User: What surface does this nanobody cover on its target, a 6-phosphogluconate dehydrogenase NADP-binding domain-containing protein from Sclerotiniaceae?

Target: MSPLATVGIISIGEMGMGVAKLLIAHNYRVVTNIEGRSQDTHDRAQKSKIEPLPTDASLISQSDYILSIVPPRDALSLATRITTAFNSLSPPKSSPLYYLDLNAIAPATARSVASHISTTSPSIKFIDGGIIGGAPKLKNDTTTPNTTASIDPDL

Starting nanobody: QVQLQESGGGLVQAGGSLRLSCTASGRTASRYNMGWFRQAPGKDREFVAAILPSGEVLDNAGSVKGRFTISRDNAKNTVYLQMNSLKPEDTAVYYCAAFRLVLGPYIAVNPYWGQGTQVTVSS

Predicted structure:
């Protein structure tokens, strides 16, 4: 069965792993860039069927959505990292890319991230967001999906 | 296009209760999920509770379990947070939010925020 879309996640700590497992259960392909990270991180990705890609450029070129799940102090630096890699693509990415900031950042910081993206990589569709509660946990019944399985913020 | 106004914050002794209110205005306000987040000094913003337009509640199972109850009056476009058995650790600015959900109940997107109301719990 073909995945509904490809979702890149940075990073895959406890929260990112929870979101990744939820997405995979809802028929999404989940990718990440863990180049240079520990073997434990690589083992976690493999066990959860998260696909490591070798560079930010490859992550971006293959993704329909990028989820930023990092400590709040790193939100702007990750956005800068992603816009830099997005702008480096040759040829340029022809399909839309959504960037969802899912961190618990102040509204002023969220505006700074949005402003950076709109100025630097204006074709990226920025979405301010957040994760409800703690890290998502899968229900044990994968045959009874919730009422919405879509990550698409426009639905 | 959605504007949110919180009220009901204040100073209360530990063990006491407060009821926060958040009134939404705007043409589509009744269609949004609404909820409460809080931010204590020096800490990240924390999800507290949310409620769907249907009245279905999305609780935080952690630090507020059993003590806080969220409810909604759709006729007034108002959401309430009843806070009981308050602890000094509940001291924070409480923000009302209106948002969409994606991927089931787990991810909030495109929030509108209130300006916040201070809750201070003294020992």
């Amino acid at each position: 069965m073909s995945p509904l879309a490809t979702v890149g996640i940075i990073s895959i700590g406890e929260m990112g792993m929870g979101v990744a497992k939820l997405l995979i259960a809802h028929n999404y392909r989940v990718v990440t860039n863990i180049e240079g990270r520990s073997q434990d991180t690589h083992d976690r990705a493999q066990k959860s069927k998260i696909e490591p890609l070798p560079t930010d450029a490859s992550l971006i070129s293959q993704s329909d959505y990028i989820l930023s799940i990092v400590p709040p102090r790193d939100a702007l630096s990750l956005a800068t990292r992603i816009t830099t890699a997005f702008n480096s693509l040759s040829p340029p990415k022809s399909s839309p890319l959504y960037y969802l900031d899912l961190n618990a950042i102040a509204p002023a910081t969220a505006r700074s991230v949005a402003s950076h993206i709109s100025t630097t990589s204006p074709s990226i569709k920025f979405i301010d967001g957040g994760i409800i509660g703690g890290a998502p946990k899968l229900k044990n019944d994968t045959t009874t999906p919730n009422t919405t399985a879509s990550i698409d913020p426009d639905l | 296009q959605v504007q949110l106004q919180e009220s009901g914050g204040g100073l209360v002794q530990a063990g006491g209760s407060l009821r926060l209110s958040c009134t939404a205005s705007g043409r589509t306000a009744s269609r949004y999920n609404m909820g409460w987040f809080r931010q204590a000094p020096g800490k990240d913003r924390e999800f507290v509770a949310a409620i769907l337009p249907s009245g279905e509640v999305l609780d935080n199972a952690g630090s507020v379990k059993g003590r806080f109850t969220i409810s909604r009056d759709n006729a007034k476009n108002t959401v309430y947070l009843q806070m009981n058995s308050l602890k000094p650790e509940d001291t924070a600015v409480y923000y009302c939010a209106a948002f969409r959900l994606v991927l089931g109940p787990y991810i909030a997107v495109n929030p509108y925020w209130g300006q916040g109301t201070q809750v201070t719990v003294s020992s």

Model: Mainly through CDR3, it covers the target's strand from Ile127 to Ile131, nearby loops, a helix bearing Leu22 and Leu23, and the C-terminal stretch. Numbering is sequential along each chain, not an antibody scheme. All structures and rankings here are computed, not measured.

User: How does the first round, N110S, go?

Model: The binder's Asn110 shares a backbone hydrogen bond with target Asp128. With serine the design ranks far lower and cannot be placed reliably. Serine could make the same bond, so that contact does not explain the drop.

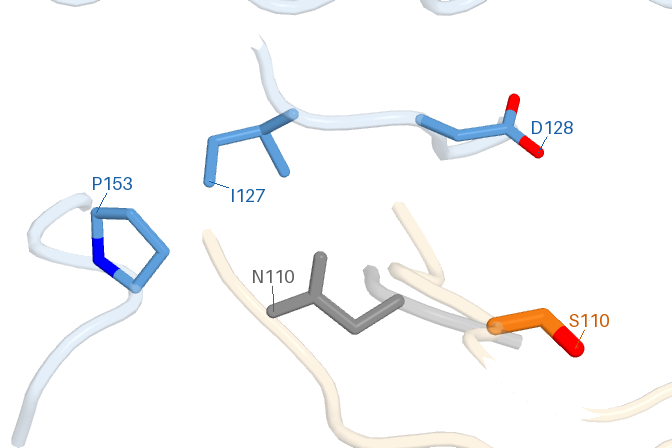
N110S overlaid on the earlier pose, with the old side chain gray, the new one orange, and target Ile127, Asp128 and Pro153 blue. In every panel, a dashed line is a polar contact in that particular model; a bond that most other predictions lack is treated as absent in the text.

User: What about R100S?

Model: Binder Arg100 hydrogen-bonds to the backbone of target Leu155. This swap ranks lower. Serine rests against Leu155 without the bond, the pose moves, and binder Leu103 trades target Leu22, Ser150 and Ile151 for Tyr28 and Tyr65. Arginine's reach probably helps position the loop.

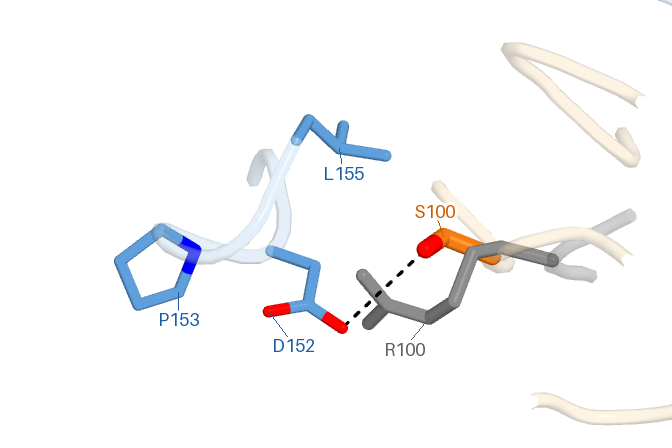
R100S beside target Asp152, Pro153 and Leu155.

User: And G104N?

Model: Binder Gly104 pairs backbones with target Thr148. The variant ranks higher and becomes the working design. Asparagine keeps the bond and also leans on Thr148, while binder Leu103 adds packing against target Ala149 and Ser150. That snugger fit may explain the gain.

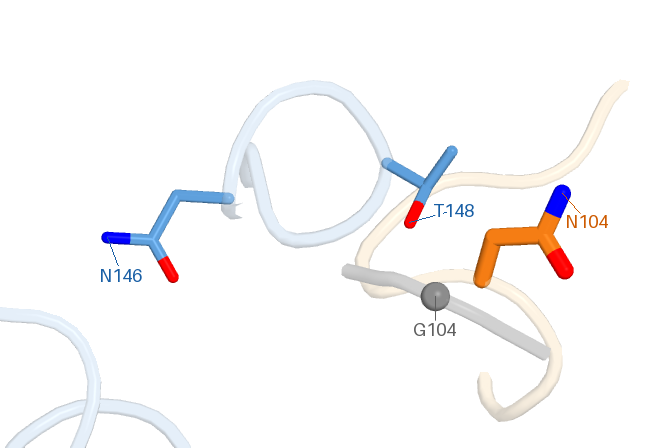
G104N with target Asn146 and Thr148.

User: What does L103N do?

Model: Binder Leu103 nestles among target Leu22, Leu23, Ala149, Ser150 and Ile151, with a backbone bond to Ser150. Asparagine ranks far lower. No dependable pose emerges, plausibly because an amide suits this largely oily patch poorly.

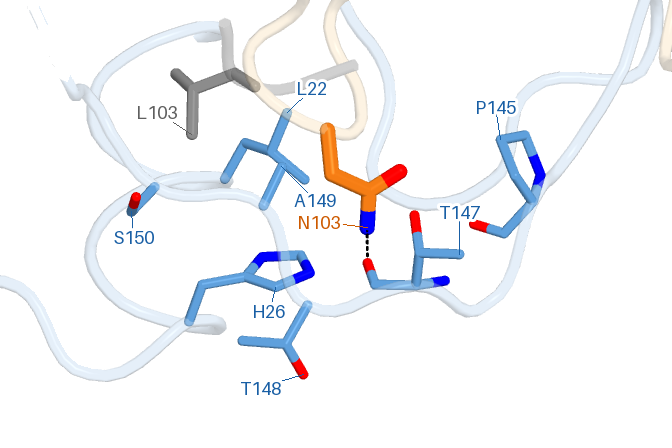
L103N near target Leu22, His26, Ala149 and Ser150.

User: How does L101E fare?

Model: Binder Leu101 only grazes target Ile132. The design ranks lower with glutamate, which finds no lasting partner. The nanobody shifts, gaining a salt bridge from its Arg100 to target Asp152 but losing contacts with target Pro72, Ala104 and Leu22. The added charge may disturb how the loop sits.

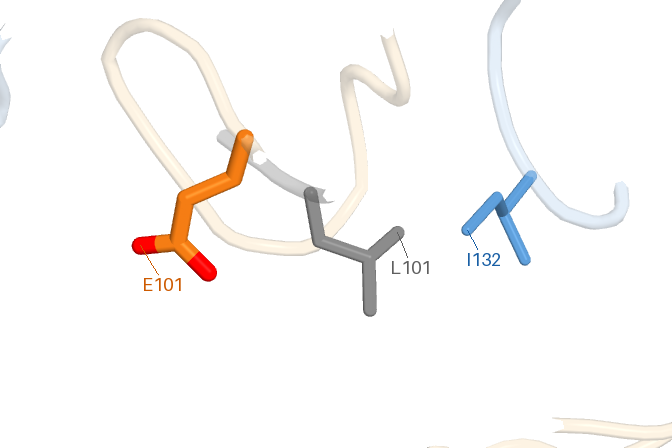
L101E next to target Ile132.

User: And the swap I107R?

Model: Binder Ile107 lies against target Leu102. Arginine ranks far lower, with no trustworthy placement. A long, charged side chain is probably hard to bury on this nonpolar surface.

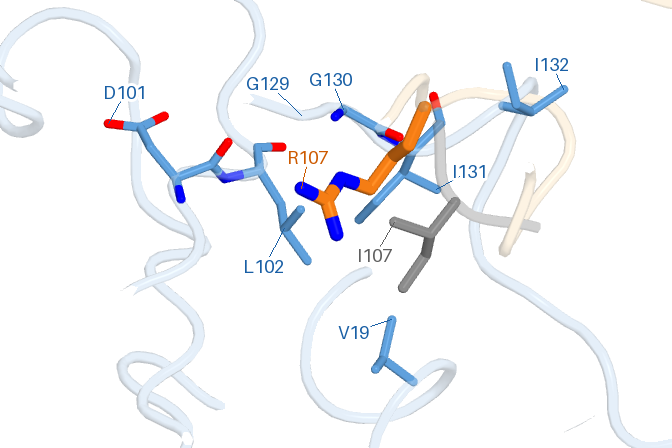
I107R overlaid on the earlier pose, near target Val19, Leu102 and Ile131.

User: What happens with L103V?

Model: Binder Leu103 bridges the target's Leu22 and Leu23 and its Ala149 to Ile151 segment. This variant ranks far lower, and its pose is uncertain. Valine is nonpolar but shorter and branched nearer the backbone, so reach and shape seem to matter too.

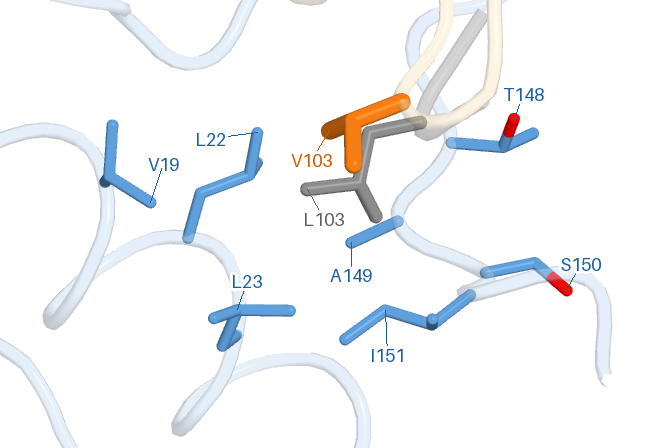
L103V among target Leu22, Leu23, Ala149 and Ile151.

User: What about L103T+P111F?

Model: Binder Leu103 fills that same patch, and Pro111 touches target Asp128. Together the swaps rank lower. Threonine retains target Leu22 and Ala149 and bonds to Ser150's backbone, but loses Leu23 and Ile151. Phenylalanine covers target Gly129 and Gly130. Losing leucine may be the cost, though neither swap is tested alone.

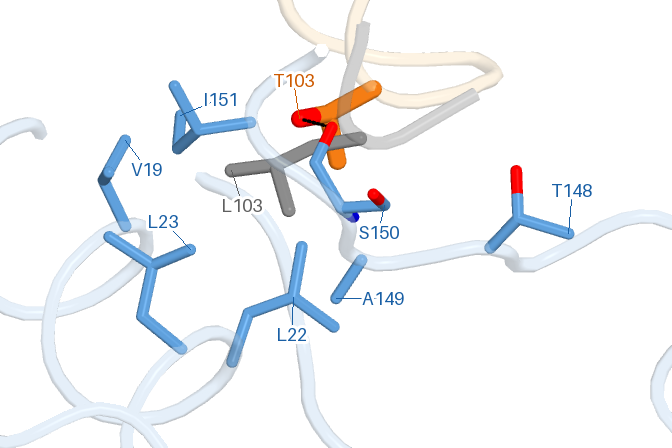
L103T with target Leu22, Leu23, Ala149 and Ser150.

User: How does I107Y turn out?

Model: It replaces the isoleucine touching target Leu102, and the design ranks far lower. The prediction settles on no convincing pose. Taken with arginine, this suggests a site with little room for large, polar-tipped side chains.

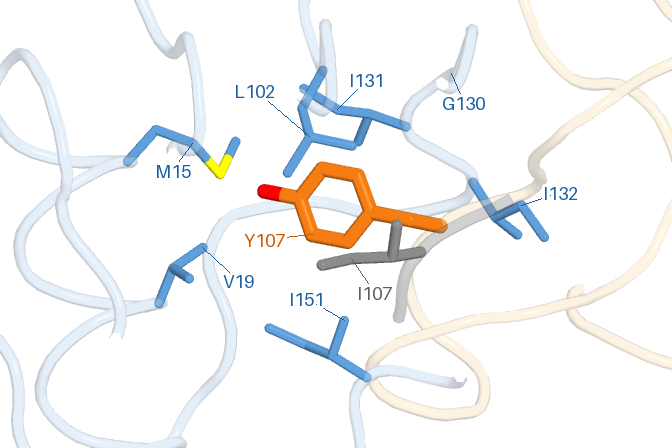
I107Y near target Met15, Val19, Leu102 and Ile131.

User: And V109I+P111V?

Model: Binder Val109 contacts target Ile127, and Pro111 sits against target Asp128. The pair ranks far higher and joins G104N in the working design. Isoleucine keeps Ile127 and reaches target Pro153. Valine touches target Asp128 and Gly129 and adds a backbone hydrogen bond with Asp128. Unlike proline, valine has a backbone NH to donate, so it may extend the pairing along the target's strand. Neither swap can be credited separately.

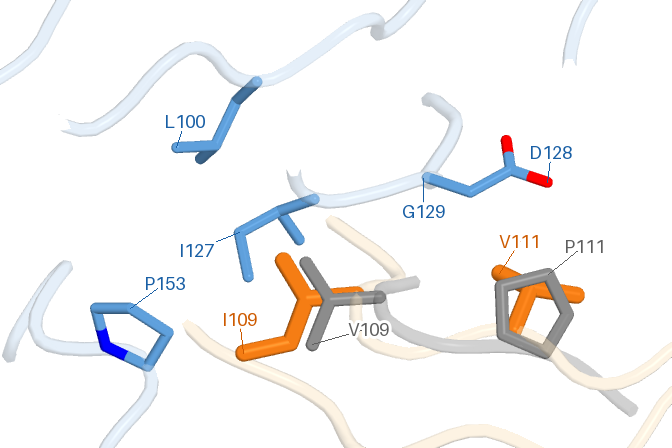
V109I+P111V with target Ile127, Asp128, Gly129 and Pro153.

User: What comes of Y106I+I109W?

Model: Binder Tyr106 touches target Leu22 and Pro136 and pairs backbones with Ile132, while binder Ile109 meets target Ile127 and Pro153. The result ranks lower. Tryptophan adds target Tyr65 and Leu100, but position 106 keeps only its backbone bond. Losing the tyrosine ring may outweigh those additions, or tryptophan may be too bulky.

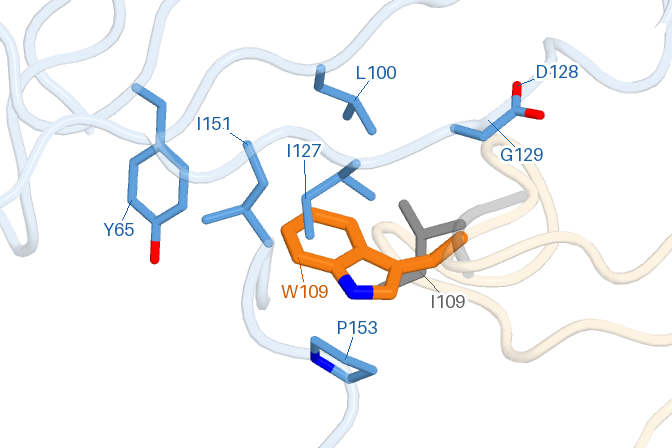
I109W among target Tyr65, Leu100, Ile127 and Pro153.

User: What about N104G?

Model: In the current working design, Asn104 merely brushes target Thr147. Restoring glycine ranks higher and is carried forward. Glycine also just skims Thr147, but binder Asn33 and Leu52 now engage target Asn146, and binder Glu56 meets target Pro145, while binder Ala108 and Ile109 lose packing. Flexibility may let CDR1 and CDR2 approach. Since asparagine ranks higher before V109I+P111V, the preference here seems to depend on context.

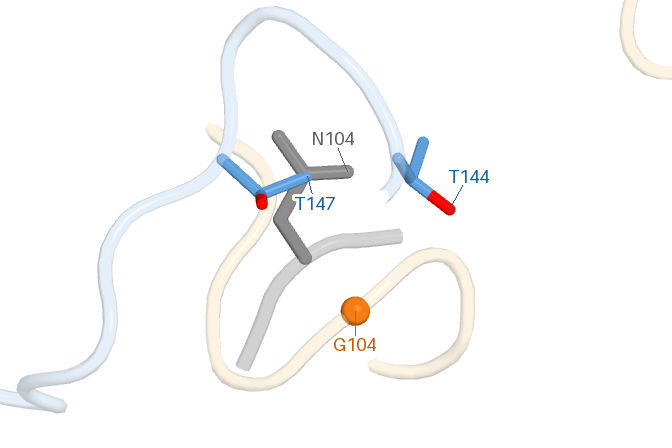
N104G beside target Thr144 and Thr147.

User: How does the round with P53Y go?

Model: Pro53, in the binder's CDR2, rests on target Asn146. The ranking is about the same, so proline stays. Tyrosine makes no consistent contact, suggesting that proline's contributes little.

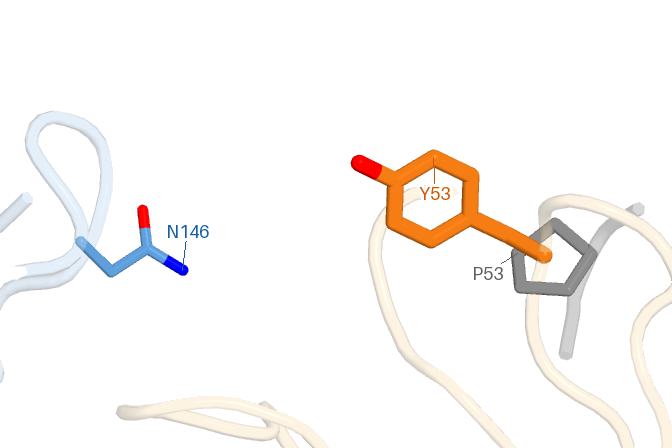
P53Y near target Asn146.

User: And L101Q+N110A?

Model: Binder Leu101 now touches target Thr147 and pairs backbones with Thr148. Binder Asn110 bonds to target Asp128's backbone and touches Pro153. This combination ranks far lower. The pose changes: glutamine meets target Ile132, alanine scarcely reaches Ile127 and Asp128, and contacts with target Asn146 fall away. Given N110S, losing asparagine is a plausible cause, but L101Q may contribute.

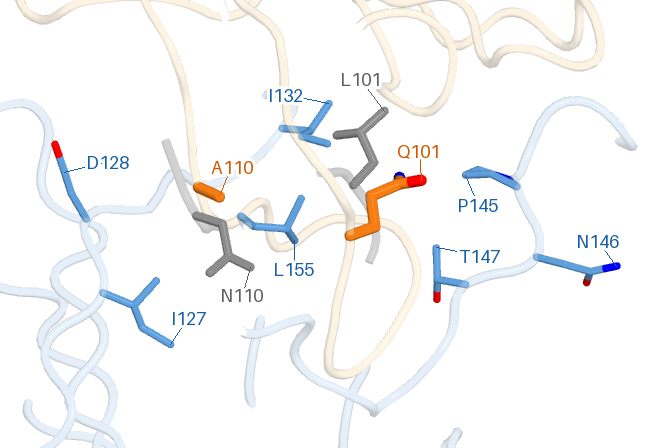
L101Q+N110A with target Ile127, Asp128, Ile132 and Thr147.

User: What does R31A do?

Model: Arg31, in the binder's CDR1, hydrogen-bonds through its backbone to target Asn146. Alanine ranks roughly level and is not adopted. The bond persists, so the side chain appears dispensable.

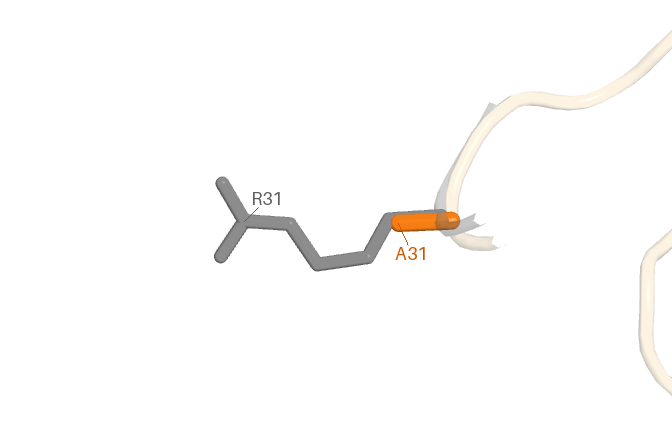
R31A, with no target residue close enough to draw.

User: Which design ranks highest overall?

Model: The starting nanobody with V109I+P111V, position 104 having returned to glycine. It ranks far higher than the start, and its predicted interface is confident.

Final nanobody: QVQLQESGGGLVQAGGSLRLSCTASGRTASRYNMGWFRQAPGKDREFVAAILPSGEVLDNAGSVKGRFTISRDNAKNTVYLQMNSLKPEDTAVYYCAAFRLVLGPYIAINVYWGQGTQVTVSS

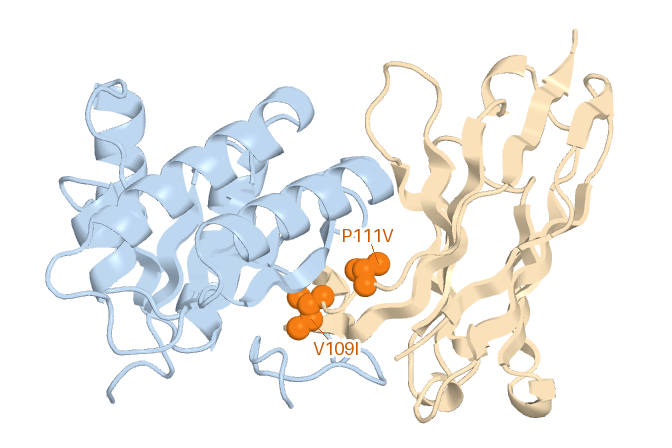
The whole final complex, with the target pale blue, the binder pale orange and the V109I+P111V side chains as orange spheres.

User: What does this target want from a binder?

Model: The predictions favor a CDR3 that pairs its backbone with the target's: binder Tyr106 with Ile132, Ala108 with Gly130, and both Asn110 and Val111 with Asp128. They favor isoleucine at 109 together with valine at 111, and keeping asparagine at 110.

Around that pairing, they favor leucine at binder position 103 against target Leu22 and Leu23, isoleucine at 107 against target Val19 and Leu102, and probably tyrosine at 106 over target Leu22 and Pro136. Arginine at 100 supplies hydrogen bonds to the target's C-terminal stretch. Glycine suits 104 in this setting, while 31 and 53 tolerate the swaps tried.

They disfavor shorter or polar side chains at 103, bulky or charged ones at 107, small ones at 100 or 110, and a negative charge at 101.